Biochemist: A phenylalanine on a helix of dephospho-CoA kinase has binder phenylalanines and a methionine gathered around it. That kinase is our target, and the binder is a 63-residue minibinder with three helices.

The target sequence is: MRVIGLTGGVGAGKSMVLSILKKEYGAEVIKADEVAHQLMEPGKEGYLALTKALGKGFLNPDGTIDRKALAACIFQDDRVRETVDDIIHPMVWKTIRHKISASQAGLIVVEFAIMNEKTDEAWEEMWYVRTSKENRIRRLAENRGYTREHSERIIASQASESEFLSRCTRVIENDGSMEEVRGQLAEILKNRA

The starting binder is: LIDYTSMSDEEAKAEGARLFEEGADSGDFEPFYHLMAQVGARLFSDRERMQYAFYFKDLFGID

Predicted complex (target, then binder):
């Protein structure tokens, strides 16, 4: 079993890399955002822990989490942010580790937006999908209809590339064609097949 | 264009939270990202900005 973490900035093309790994290499794909979303459903482990720690003030009338209100509170209030971080990050990683240990796949890829120090040591490889700022802007315009100005603001709001790279073992260059990505993946994976 | 650079950290965080909620209601996050482009690096470390990217995308489905 080979386990790969995959990260990269907005508009970098992580989904194309994941699609190739899934379709051409039979990878099982685990997405941290899907795991986190499931844990925050009413009655689930994350939901219960958050309501216990924070009370019910961030819930909608139907009992679901008001995600937008909670996100804004996390942004403004360091205590709330630390509380949510201490609860949710360990649960997401515990769930991902369980999915990995239960898997029969020869290749597992976990996509996430952030690297936690506690998880970097458990992974054979940690890949960064790298794309130039100009290509990220162009792809965001084509795929999401974003203006250049909006895309520049999103990119500027994210952590620096050096912070991502300091936590990664390998770079996947995605400034060119899909075939160039396939060529990189073929070279990387031939030695581990 | 509003200049946020003279705001205190506390004021800028409060305004950012307000602009985020406005964006969530309207679908237009441009004002929020404008503030973050000006003062985000002052308000938050690179590690903290990686963490809020996790919160917005992975927990809340917001890019």
């Amino acid at each position: 079993m080979r386990v790969i973490g995959l990260t990269g900035g907005v508009g970098a093309g992580k989904s194309m890399v994941l699609s190739i790994l899934k379709k051409e290499y039979g990878a099982e794909v685990i997405k941290a955002d899907e795991v986190a979303h499931q844990l925050m459903e009413p009655g689930k482990e994350g939901y219960l822990a958050l309501t216990k720690a924070l009370g019910k003030g961030f819930l909608n009338p139907d009992g679901t989490i008001d995600r937008k209100a909670l996100a804004a509170c996390i942004f403004q209030d360091d205590r709330v942010r630390e509380t949510v971080d201490d609860i949710i990050h360990p649960m997401v990683w515990k769930t991902i580790r369980h999915k990995i240990s239960a898997s029969q796949a020869g290749l597992i890829v976990v996509e996430f937006a952030i690297m936690n120090e506690k998880t970097d040591e458990a992974w054979e490889e940690m890949w960064y999908v790298r794309t130039s700022k100009e290509n990220r802007i162009r792809r965001l315009a084509e795929n999401r209809g974003y203006t250049r100005e909006h895309s520049e603001r999103i990119i500027a709001s994210q952590a620096s590339e050096s912070e991502f790279l300091s936590r990664c073992t390998r770079v996947i260059e995605n400034d060119g064609s899909m075939e160039e990505v396939r060529g990189q993946l073929a070279e990387i994976l031939k030695n581990r097949a | 264009l509003i200049d946020y650079t003279s705001m205190s950290d506390e004021e800028a965080k409060a305004e950012g939270a307000r602009l985020f909620e406005e964006g969530a209601d309207s679908g237009d996050f441009e004002p929020f990202y404008h503030l973050m482009a000006q003062v985000g690096a002052r308000l938050f470390s690179d590690r903290e900005r990686m963490q809020y990217a996790f919160y917005f995308k992975d927990l809340f489905g917001i890019d």

How do they fit together?

Structural biologist: Every structure and outcome here, binding included, is computed by a model rather than measured at the bench. That phenylalanine is the target's F75, and the binder's F32, M36 and F44 rest against it. Binder helix 1 runs along the target from K68 to D78, helix 2 reaches the target's H150 and R153, and helix 3 makes the broadest contact. The starting binder is the current lead until a variant outranks it.

Biochemist: What does A24->L do in helix 1?

Structural biologist: It ranks level with the current lead. Alanine lies against the target's K68 and hydrogen bonds to it through the backbone. Leucine still touches K68 but loses that bond. Elsewhere, binder E21 leaves target A72, while binder E30 settles against target R153. These shifts may simply offset each other, and A24 stays.

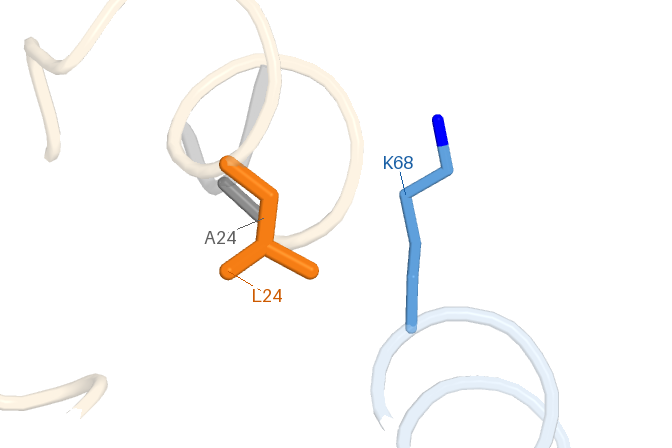
The A24->L mutation beside target K68, with the old side chain in gray, the new one in orange and the target in blue. Dashes in these pictures mark polar contacts in a single prediction; the description keeps to bonds found in a majority of the models.

Biochemist: And F20->D, a turn earlier?

Structural biologist: That variant ranks lower. F20 covers the target's A71, and with aspartate there the binder cannot be placed reliably. I can't describe new contacts, but putting a charge where a ring meets a nonpolar surface is a plausible cause.

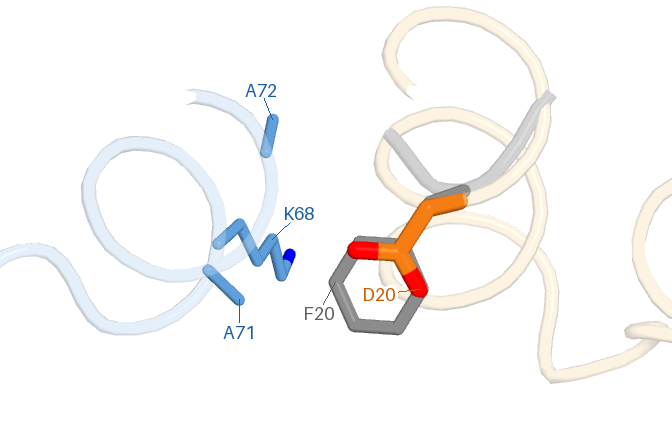
F20->D, shown with the target's K68, A71 and A72.

Biochemist: How about H34->N in helix 2?

Structural biologist: The score hardly moves. Histidine leans on the target's R153, and asparagine does the same, so the contact doesn't seem to require a ring. The current lead keeps H34.

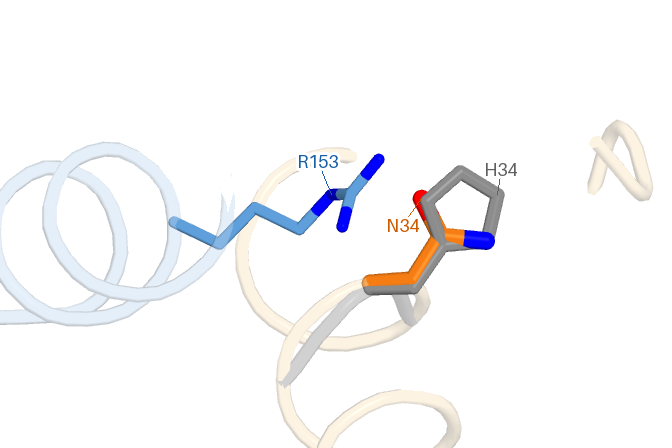
H34->N next to the target's R153.

Biochemist: In helix 3, Q51->E turns an amide into an acid. What follows?

Structural biologist: Roughly a tie. Both side chains touch the target's I114, but glutamate brings a negative charge near the target's D85. Binder Y55 also loses its hydrogen bond to the D85 backbone, and binder K57 its salt bridge to target D33. That all sounds unfavorable, so the contacts don't explain the tie. Q51 stays.

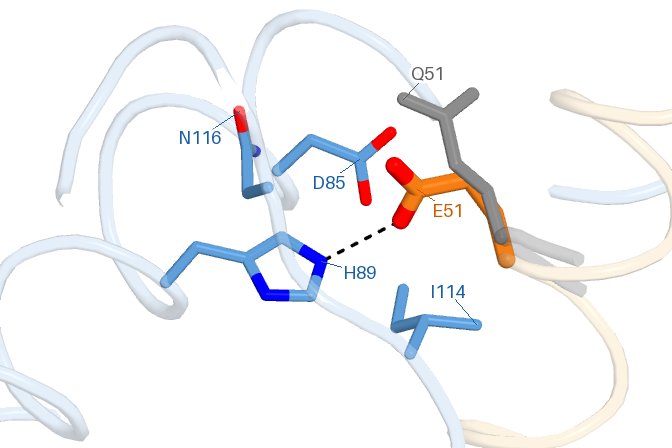
Q51->E among target residues D85, H89, I114 and N116.

Biochemist: What about R49->S in the same helix?

Structural biologist: It is expected to hurt. Arginine reaches across to hydrogen bond with the target's backbone at S157 and Q158. The serine variant has no dependable predicted placement, and my inference is that serine is too short to supply that anchor.

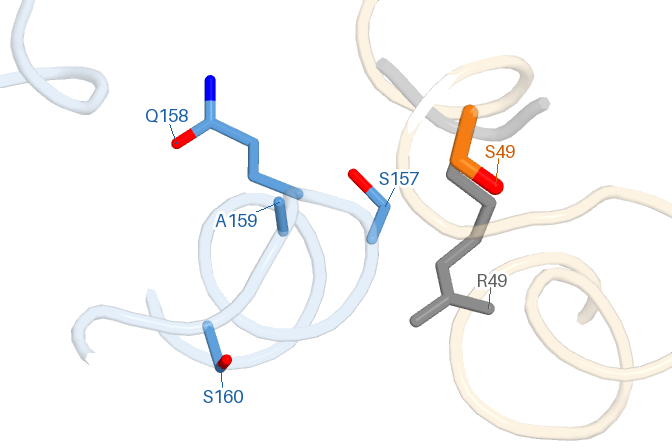
R49->S with the target segment from S157 to S160.

Biochemist: And F44->R, in the loop before helix 3?

Structural biologist: It scores below the current lead. F44 belongs to the nonpolar cluster around the target's F75, and with arginine the model is unsure where the binder sits. A charged group is probably a poor substitute for ring-against-ring packing, especially with the target's R81 nearby.

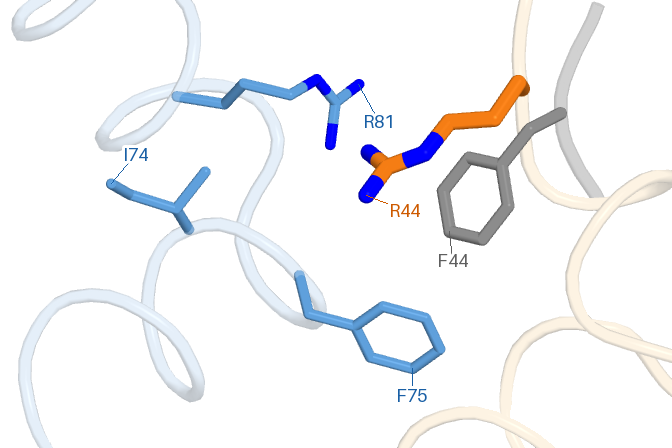
F44->R laid onto the earlier design's pose, with target I74, F75 and R81.

Biochemist: R47->E reverses a charge early in helix 3. How does it fare?

Structural biologist: No real change in rank. Arginine forms a salt bridge with the target's E117 but also sits near the target's positive R167. Glutamate gives up both and only grazes target I114 and R167, while binder R49 and M50 gain some packing. Losing an attraction and a repulsion together may even out. R47 remains.

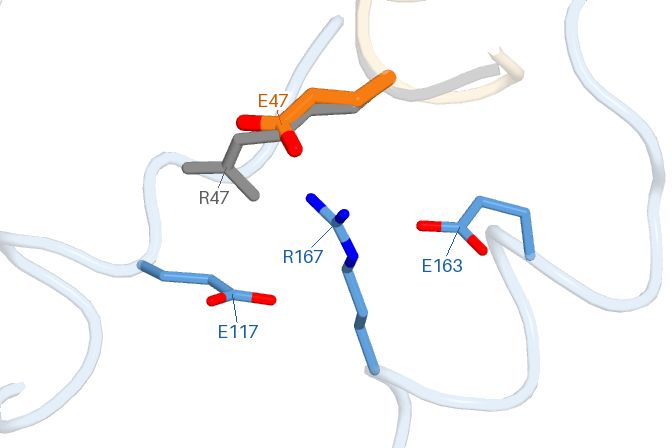
R47->E near the target's E117, E163 and R167.

Biochemist: What happens with A37->W in helix 2?

Structural biologist: The two are comparable by the score. Tryptophan lies on the target's R153, just as alanine does, and binder M50 picks up contact with target R167. There seems to be room for the large ring, but it finds no new partner, and A37 is retained.

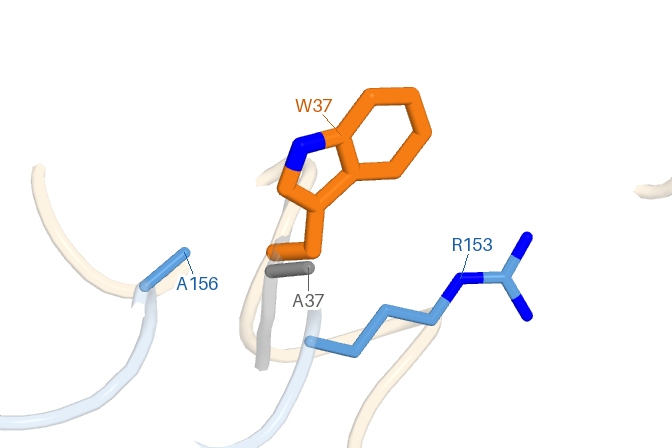
A37->W alongside target R153 and A156.

Biochemist: And M50->L in helix 3?

Structural biologist: It is expected to make little difference. Leucine fits against the same target residues as methionine: I114, A159, E163 and F164. Nearby, binder R49 gains contact with A159 and binder Q51 loses I114. This largely nonpolar patch apparently accepts either side chain, and the current lead is unchanged.

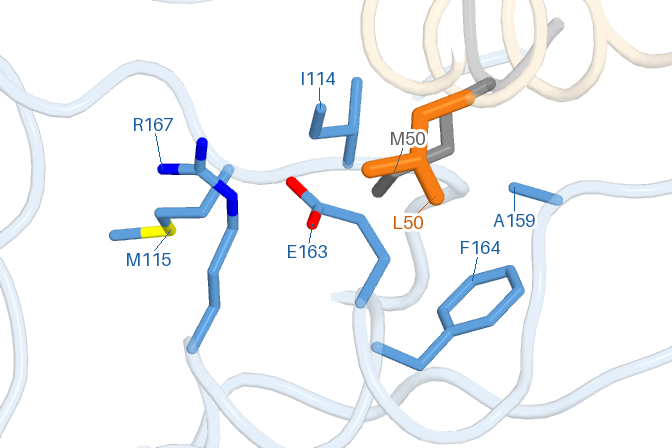
M50->L with target residues including I114, A159, E163 and F164.

Biochemist: Further along that helix, what does Y55->W do?

Structural biologist: It ranks about the same. Tyrosine touches the target's V84 and hydrogen bonds to both the side chain and backbone of D85. Tryptophan exchanges those for packing against target I74 and R81, which may compensate. Binder D58 also gains a backbone hydrogen bond to target H37, while binder F54 leaves target I114. Y55 stays.

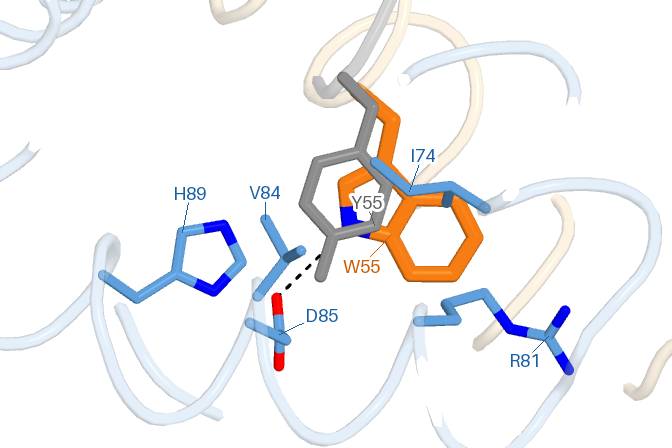
Y55->W amid the target's I74, R81, V84, D85 and H89.

Biochemist: Back in helix 1, how does E21->F compare?

Structural biologist: It scores on a par with the current lead, so it isn't adopted. Either residue rests on the target's A72, and the ring reaches nothing further. Binder Y55 loses its bond to the target's D85 backbone, and binder D63 its packing against target R144, with no evident net cost.

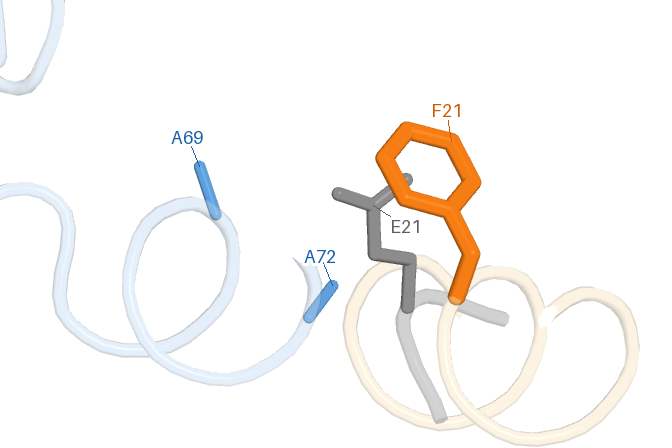
E21->F beside target A69 and A72.

Biochemist: E48->D shortens an acid in helix 3. What is the result?

Structural biologist: The ranking is essentially unchanged. Glutamate forms a salt bridge with the target's R81, whereas aspartate makes no lasting contact with the target. That suggests the bridge contributes little here, as is common when water competes for the charges. E48 is kept.

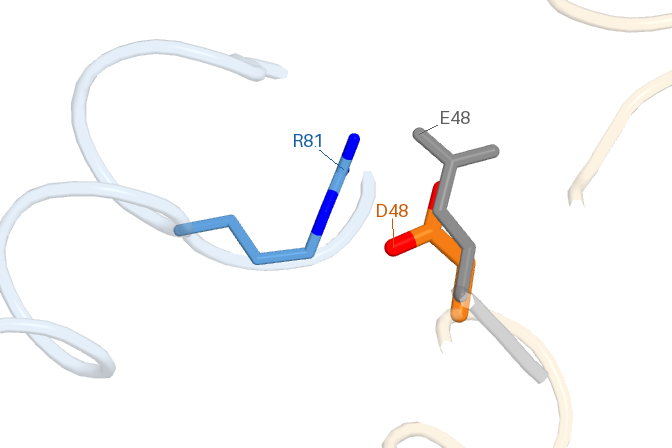
E48->D with the target's R81.

Biochemist: And Y52->L, a turn further on?

Structural biologist: That ranks far higher and becomes the current lead. Tyrosine has no consistent contact with the target, but leucine nestles against its I74, F75 and R81. Binder F56 now reaches F75 too, although binder Q51 and D63 lose packing on target I114 and R144, respectively. A compact, branched side chain probably fits where the longer, rigid tyrosine cannot, filling out the cluster around F75.

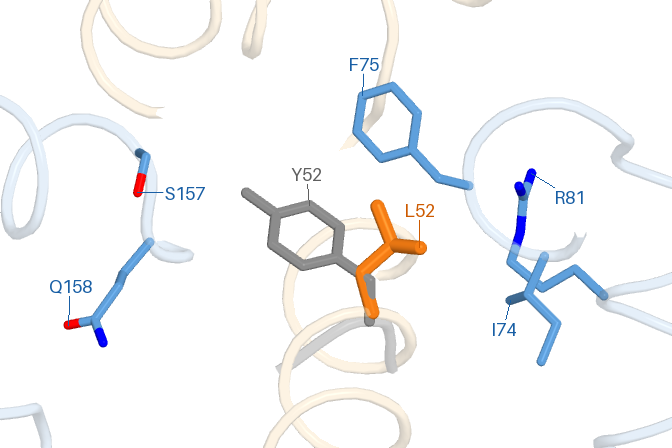
Y52->L with target I74, F75, R81, S157 and Q158.

Biochemist: With L52 in place, what does E30->Q do in helix 2?

Structural biologist: It is inferior by the score, so E30 stays. Glutamate and glutamine both lie against the target's H150. Binder Y33 loses its own contact with H150, while binder R49 gains one with target A159. The Y33 shift may matter, but these contacts offer no firm explanation.

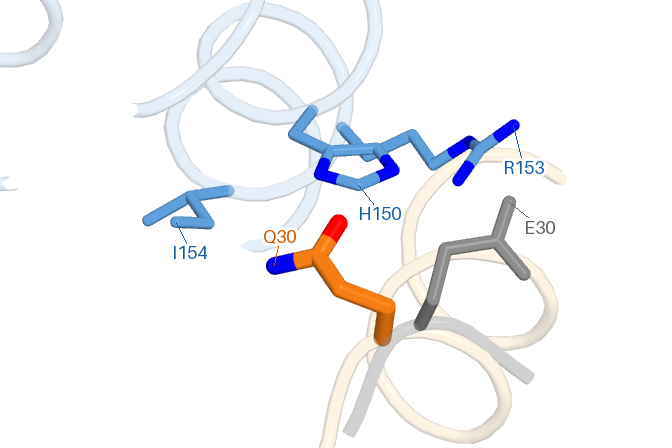
E30->Q near the target's H150, R153 and I154.

Biochemist: What about D46->G, at the start of helix 3?

Structural biologist: This one ranks below the current lead. Aspartate hydrogen bonds to the target's S160 and sits against A159 and E163, despite sharing the charge of E163. Glycine loses the bond and only brushes those two residues. Binder E30 and K57 also end up near like charges, target E149 and R144. The lost contacts could be responsible, as could glycine's tendency to loosen a helix.

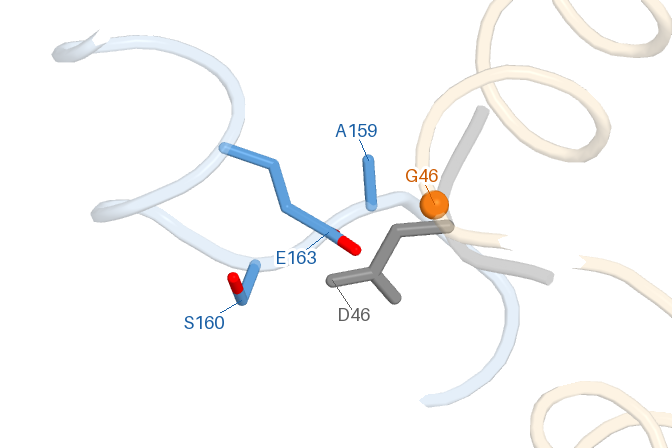
D46->G beside target A159, S160 and E163.

Biochemist: And D58->A, toward the other end of that helix?

Structural biologist: It scores far above the current lead and takes its place. Aspartate hydrogen bonds to the backbone of the target's A113, but it presses against the target's D33, acid against acid. Alanine keeps the D33 contact without the charge, and its backbone hydrogen bonds to target H37 and R67. Binder F54 shifts from target H89 to A32 and D33. Relief of the repulsion probably outweighs the lost A113 bond and some lost packing by binder Y55 and L59.

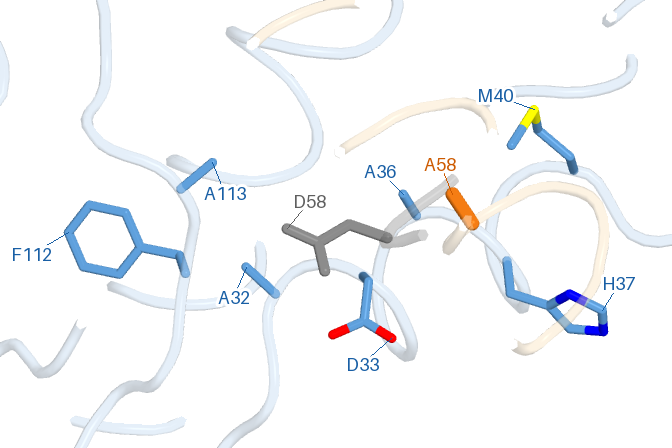
D58->A with target residues including A32, D33, H37 and A113.

Biochemist: On the design carrying L52 and A58, how does E30->N do?

Structural biologist: It comes out even and isn't carried forward. Asparagine keeps glutamate's contact with the target's H150 and adds a hydrogen bond to target R153, as does binder H34, without a visible benefit. Glutamine and asparagine both remove the charge, so charge alone is a doubtful explanation for the E30->Q result, though the two variants have different backgrounds.

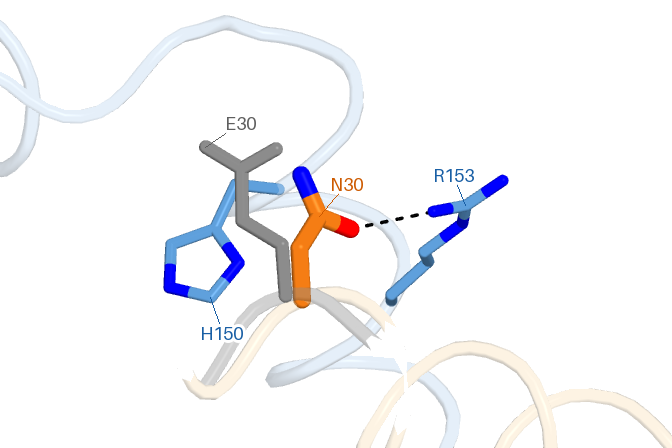
E30->N next to target H150 and R153.

Biochemist: What does F60->L do at the end of helix 3?

Structural biologist: It is superior by the score and becomes the current lead. Phenylalanine touches only the target's K68 in this background, while leucine lies against both R67 and K68. Binder Y55 also regains contact with target I74. Leucine may fit better along the hydrocarbon stems of those basic side chains.

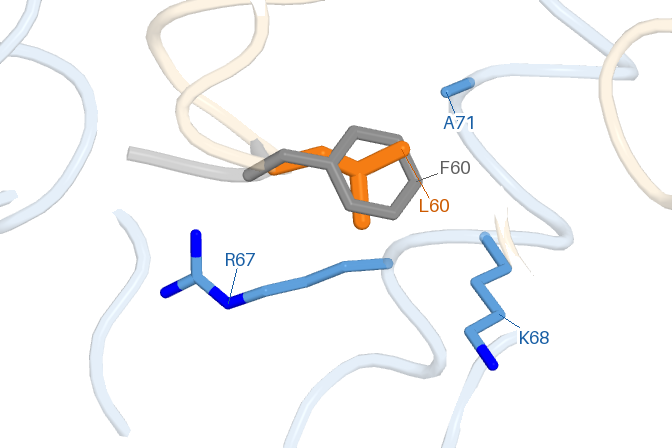
F60->L with the target's R67, K68 and A71.

Biochemist: Which design is best overall?

Structural biologist: The one combining Y52->L, D58->A and F60->L. It ranks far higher than the start, and its interface is predicted with confidence.

Its sequence is: LIDYTSMSDEEAKAEGARLFEEGADSGDFEPFYHLMAQVGARLFSDRERMQLAFYFKALLGID

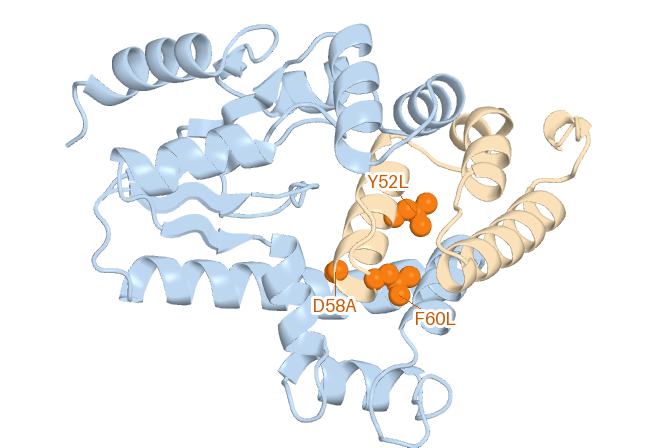
The whole final complex, with the target in pale blue, the binder in pale orange and the side chains changed by Y52->L, D58->A and F60->L as orange spheres.

Biochemist: So what does this target want from a binder?

Structural biologist: The predictions favor well-fitted nonpolar side chains over the target's A71, I74 and F75. That means leucine at binder position 52, supported by F20, F32, M36, F44 and F56. Opposite the target's D33 they favor a small, uncharged residue, alanine at binder position 58, and beside the target's R67 and K68 they prefer leucine to phenylalanine at position 60. They also favor keeping binder D46 and R49, which hydrogen bond to the target loop from Q158 to S160.

On the binder, avoid an acid at 58, charged replacements for F20 or F44, cutting back D46 or R49, and glutamine at 30. Positions 21, 24, 34, 37, 47, 48, 50, 51 and 55 each tolerate the one mutation tried, without a gain. Extra bulk or an extra hydrogen bond does not by itself lift the ranking. The largest gains in predicted binding go with a closer fit around the target's F75 and the removal of a like charge beside its D33.